Side-chain edits in a nanobody directed at a Leptospira PF12395 family protein

The starting design was a 118-residue nanobody modelled against a PF12395 family protein from Leptospira. All structures and changes in binding were computed, and none was checked by measurement.

Target sequence: MKKIEYSEIQISFSETTTYDLKQLNQKATSFWDDLSIGPIYHINTEVGQKKRQQWLFKNISFDEHYFSDFIQCLKEIHSIPKDLPITIWKGDCARDHLGLCFIISLLEGQNQIRVIHASKAYKELFHKDYEVFSTGQLSSEEISKIYEKSKENPFLTNLEKTNLKKEWETFLNSTNLLRVRKGDLVLSVEENHLDSFIIECAKKLDAQNSFCDAIRLIGTTLSDYEQLIQDRFWEYRLRTLITQGIFKIEGSLESYSTYKVKLTIK

Starting nanobody: QVQLVESGGGLVQAGGSLRLSCAASGSRYRMELFGWYRQAPGKQRDFLAVIPADGATSYADSVKGRFTISRDNAKNTAYLQMNSLKVEDTAVYYCAAYKSYNEPGFYWGQGTQVTVSS

Residues are numbered sequentially along each chain, not by an antibody scheme. The nanobody's CDR3 lay across the target from S14 and T16 to L222 and D231, while CDR1, CDR2 and framework residue F47 met target D213, I215 and R216. Each step edited the nanobody's baseline, the best design up to that point.

1. K99R replaced a CDR3 lysine that grazed target G136. Predicted binding improved, and the edit was kept. The arginine only brushed target T16, and binder Y101 gained contact with target S61; these small changes do not clearly explain the gain.

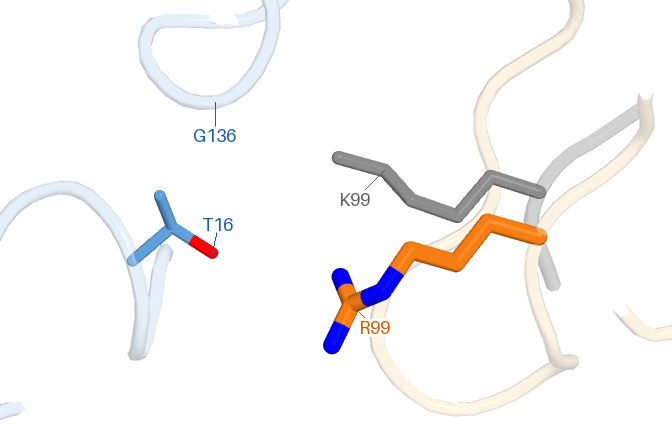
K99R near target T16 and G136, with the old side chain gray, the new one orange and target residues blue. In every panel, a dashed line is a polar contact in that particular model; some don't hold up in repeat predictions, and the text doesn't count them.

2. N102R changed a CDR3 asparagine whose backbone hydrogen-bonded to target R95. The variant was predicted to associate more readily and became the baseline. Arginine kept that bond, lay against target W32 and formed salt bridges with D63 and D69. Its long, positive side chain probably suited this acidic patch.

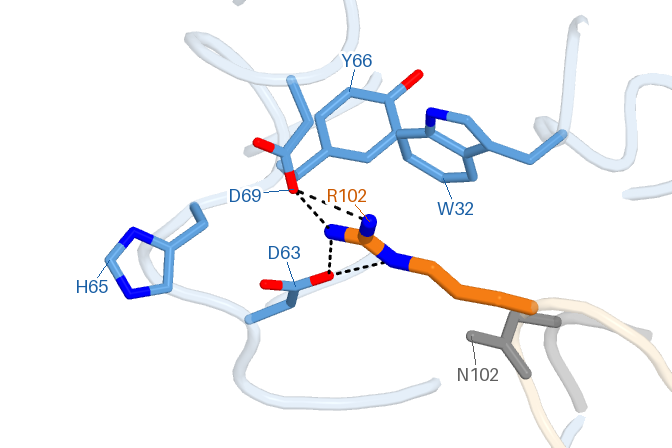
N102R with target W32, D63 and D69.

3. Y98I+G105Y altered two CDR3 positions. Y98 had touched target L222 and Q230 and hydrogen-bonded to both the side chain and backbone of D231; G105 had grazed L228. The computed effect on binding was a large reduction, and the pair was dropped. The nanobody shifted, and I98 scarcely reached D231, although Y105 hydrogen-bonded to target R95. Losing the D231 bonds may have mattered, but the edits could not be judged separately.

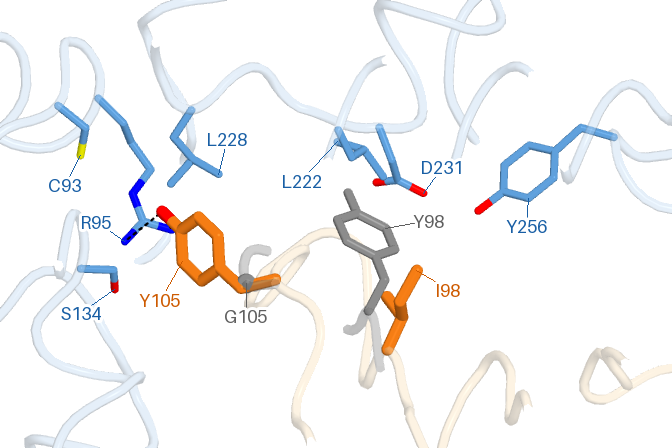
Y98I+G105Y with target R95, L222, L228 and D231.

4. F106H replaced a CDR3 phenylalanine resting on target L222 and S223. Adopting it would have brought a large predicted loss of binding, so F106 stayed. Histidine hydrogen-bonded to the L222 backbone, but binder Y98 lost a bond to target D231. A smaller, polar ring probably covered the leucine less well.

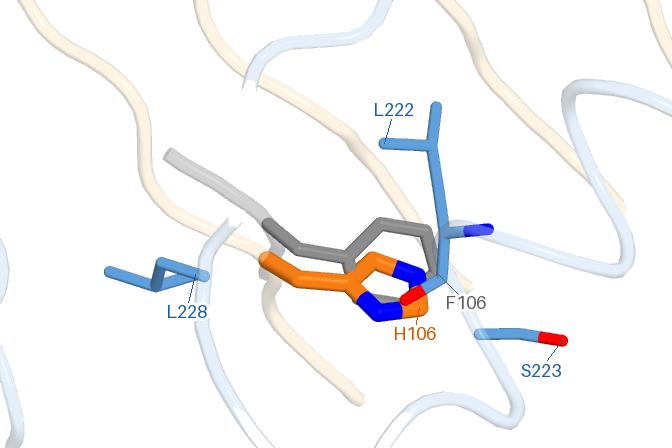
F106H with target L222 and S223.

5. Y101L changed a CDR3 tyrosine that touched target S61 and R232 and hydrogen-bonded to D63. Predicted binding held steady, and the baseline stood. Leucine made only glancing contacts, suggesting that the tyrosine's interactions contributed little overall.

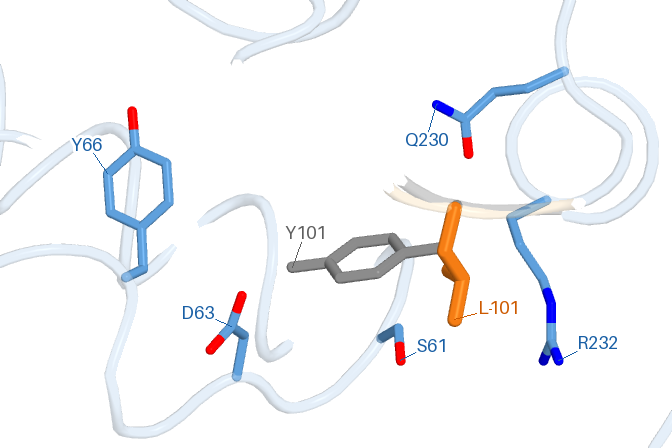
Y101L with target S61, D63 and R232.

6. Y98W enlarged the ring lying against target L222, Q230 and D231. This variant was expected to bind less readily and was set aside. Tryptophan kept those contacts and one hydrogen bond to D231, but lost the bond to its backbone, and binder S100 also let go of D231. The larger ring apparently fitted this polar network less well.

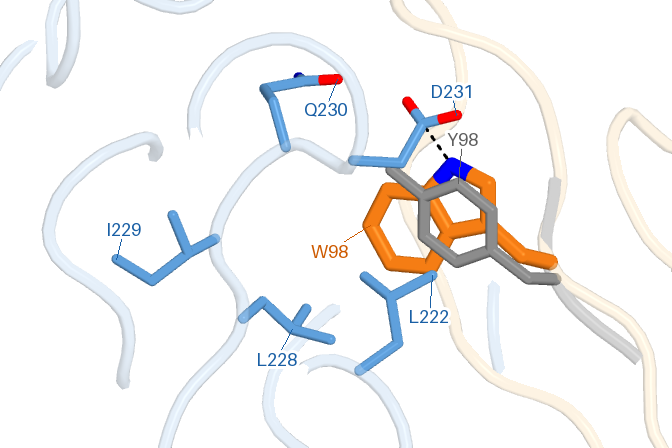
Y98W with target L222, Q230 and D231.

7. L33R replaced a CDR1 leucine in contact with target I215 and Y256. Against the baseline, modelled binding fell sharply, and leucine was retained. Arginine still met I215 but not Y256, and several CDR3 contacts disappeared. A charge was probably ill suited to this hydrophobic spot.

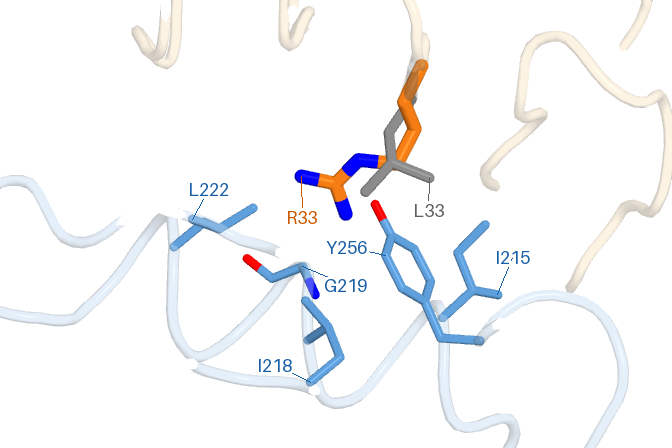
L33R with target I215 and Y256.

8. Y98A removed the ring and hydroxyl that engaged target L222, Q230 and D231. The predicted result was a large loss of binding, and the edit was discarded. Alanine hardly reached target D231 or Y256, and the nanobody shifted. This single edit suggested that the tyrosine helped hold the whole binder in position.

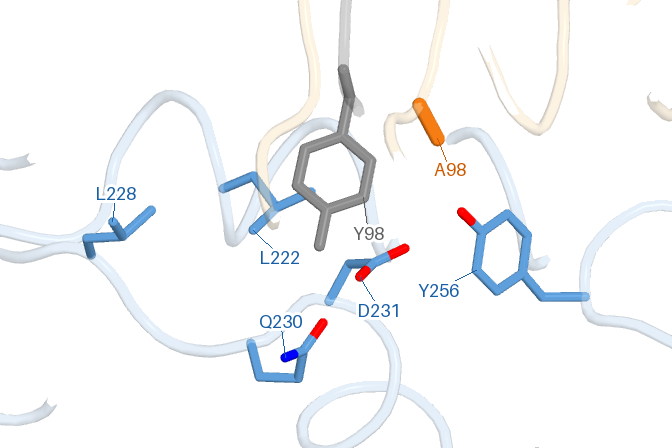
Y98A with target L222, D231 and Y256.

9. Y107W changed the CDR3 tyrosine lying against target Q137. Computed binding stayed about level, so the baseline remained. Tryptophan made the same contact, and its extra surface apparently found nothing more to cover.

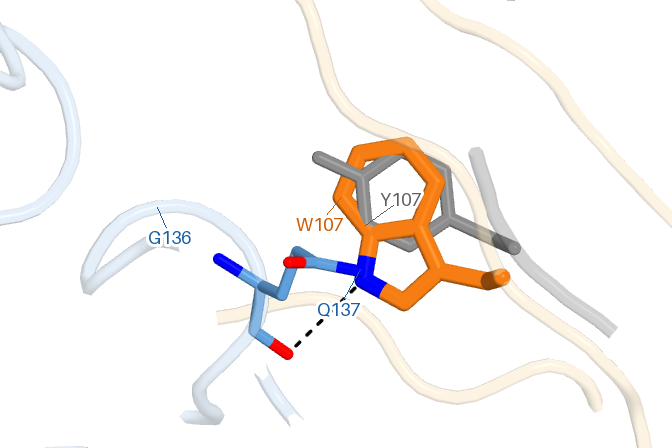
Y107W with target G136 and Q137.

10. S58Q lengthened a CDR2 serine that hydrogen-bonded to target D213. The variant was predicted to associate far less readily and was not kept. Glutamine touched D213 and I215 but made no hydrogen bond, probably because it was too long to place its polar end where the hydroxyl had been.

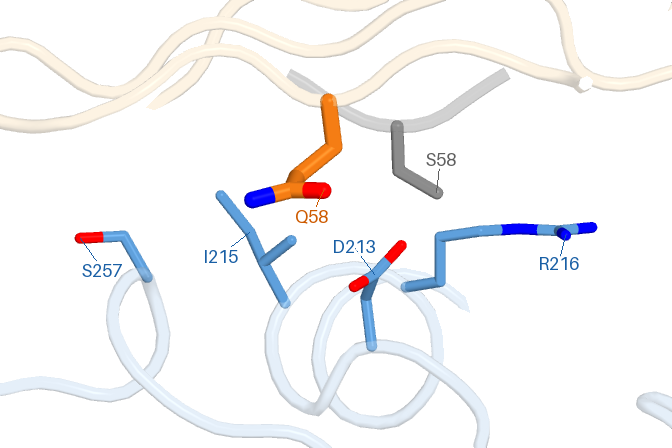
S58Q with target D213 and I215.

11. G55D+Y98F changed a CDR2 glycine that skimmed target S257 and removed the hydroxyl of the tyrosine bonded to target D231. The effect was a large reduction in predicted binding, and neither edit was carried forward. D55 found no stable partner, while F98 still touched L222 and D231 but lost both hydrogen bonds. The missing hydroxyl was a plausible cause, though D55 may also have contributed.

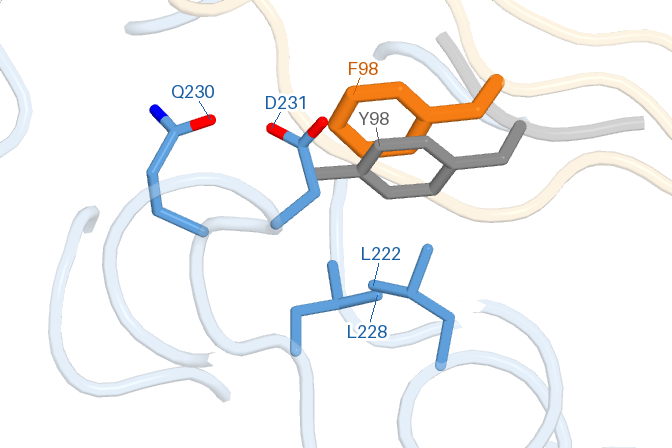
The Y98F edit with target L222 and D231.

12. L33W put a large aromatic in place of the leucine against target I215 and Y256. No real change in binding was predicted, and L33 stayed. Tryptophan kept both contacts and added a hydrogen bond to Y256. Together with step 7, this suggested that hydrophobic contact mattered more here than size.

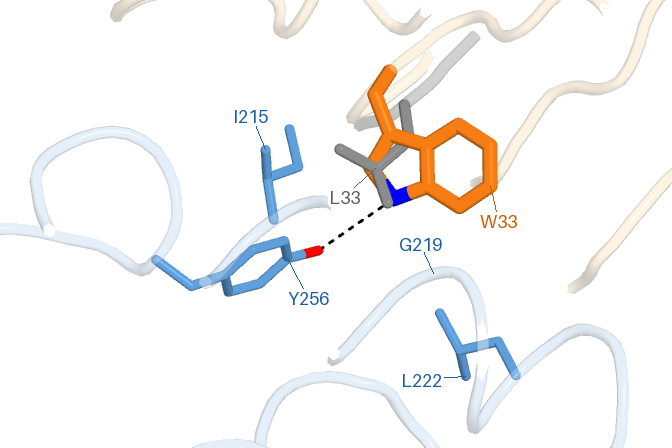
L33W with target I215 and Y256.

13. E103P replaced a CDR3 glutamate that hydrogen-bonded to target S14 and T16 but sat near the like-charged E15. Modelled binding was essentially unchanged, as was the baseline. Proline touched target S14 and R95 without those bonds. Relief of the charge repulsion may have offset their loss.

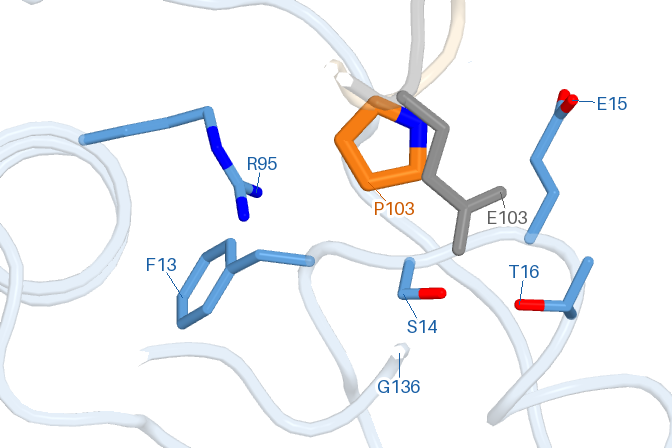
E103P with target S14, E15, T16 and R95.

14. P52A changed a CDR2 proline resting against target I215 and S257. The variant was predicted to bind more readily and became the baseline. Alanine touched both only lightly, but binder D54 now hydrogen-bonded to S257 and binder A56 settled against it. Removing the rigid proline may have let the loop lie more favorably.

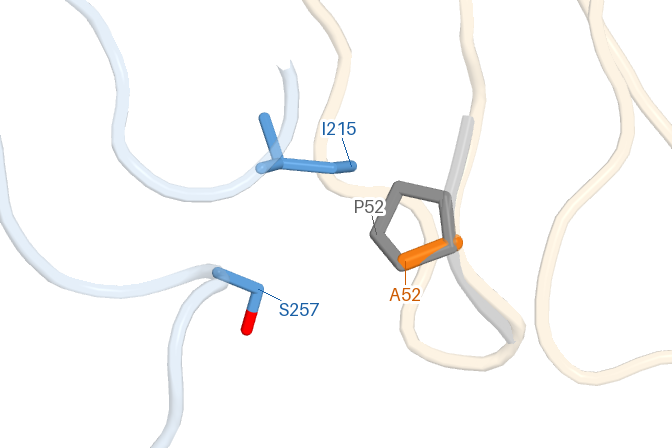
P52A with target I215 and S257.

15. Y101G+P104Y edited CDR3 twice. Y101 had touched target I60 and S61 and hydrogen-bonded to D63 and Q230, while P104 had rested on Q230. The computed effect was an improvement, and both edits were kept. G101 merely grazed target R232, whereas Y104 hydrogen-bonded to D34 and lay against R95, L228 and Q230. The new ring may have filled this partly polar surface while glycine eased the loop, but neither edit was tested alone.

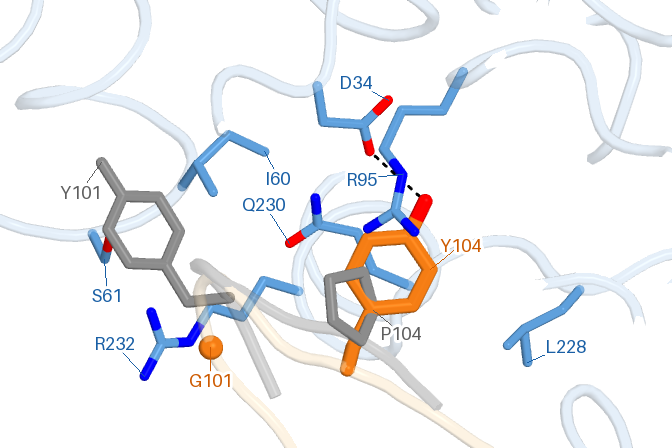
Y101G+P104Y with target D34, R95, L228, Q230 and R232.

16. Y98E introduced an acid in place of the tyrosine that touched target L222 and hydrogen-bonded to D231. Predicted binding declined, and tyrosine was retained. Glutamate still reached both residues but lost the hydrogen bonds and brought a like charge beside D231, which probably accounted for the decline.

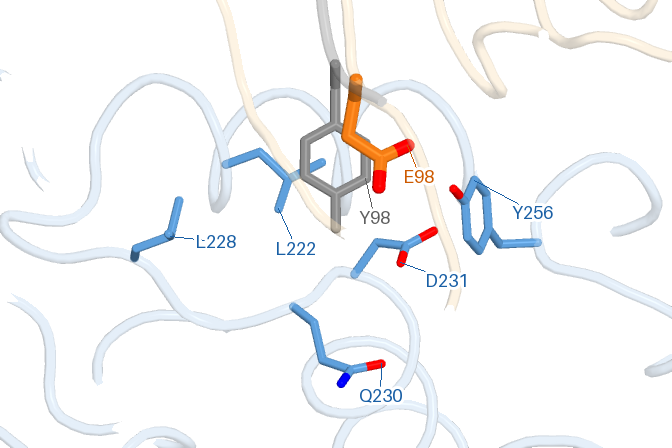
Y98E with target L222 and D231.

17. Y107W was tried on the newer baseline, where the tyrosine still lay against target Q137. Binding was again predicted to hold steady, and the edit was not adopted. Tryptophan added a hydrogen bond to the Q137 backbone, perhaps offset by losses elsewhere, including binder F106's contact with target L228.

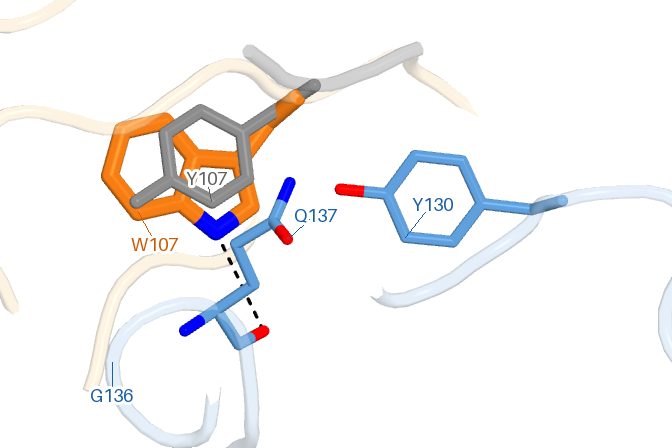
Y107W with target Y130, G136 and Q137.

The best design was that of step 15, carrying P52A+K99R+Y101G+N102R+P104Y. It was predicted to bind far better than the starting nanobody, with a confidently modelled interface.

Final nanobody: QVQLVESGGGLVQAGGSLRLSCAASGSRYRMELFGWYRQAPGKQRDFLAVIAADGATSYADSVKGRFTISRDNAKNTAYLQMNSLKVEDTAVYYCAAYRSGREYGFYWGQGTQVTVSS

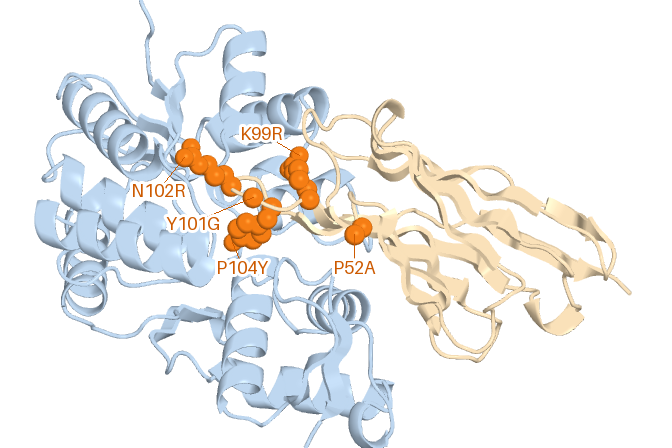
The final complex, with the target pale blue, the binder pale orange and side chains that differ from the start shown as orange spheres.

For this target, the predictions favored a tyrosine at binder position 98, covering target L222 and hydrogen-bonding twice to D231; every variant lacking it fared worse. They also favored phenylalanine at 106 against target L222 and S223, a short hydroxyl at 58 for D213, a hydrophobic residue at 33 for I215 and Y256, and arginine at 102 for the acidic D63 and D69. Alanine was preferred to proline at 52, arginine to lysine at 99, and G101 with Y104 as a pair. Binder positions 101, 103 and 107 tolerated the single edits tried. The changes to avoid, by these predictions, were a charge at 33, a polar ring at 106, a longer side chain at 58, and anything that gave up the hydrogen bonds to target D231 from position 98.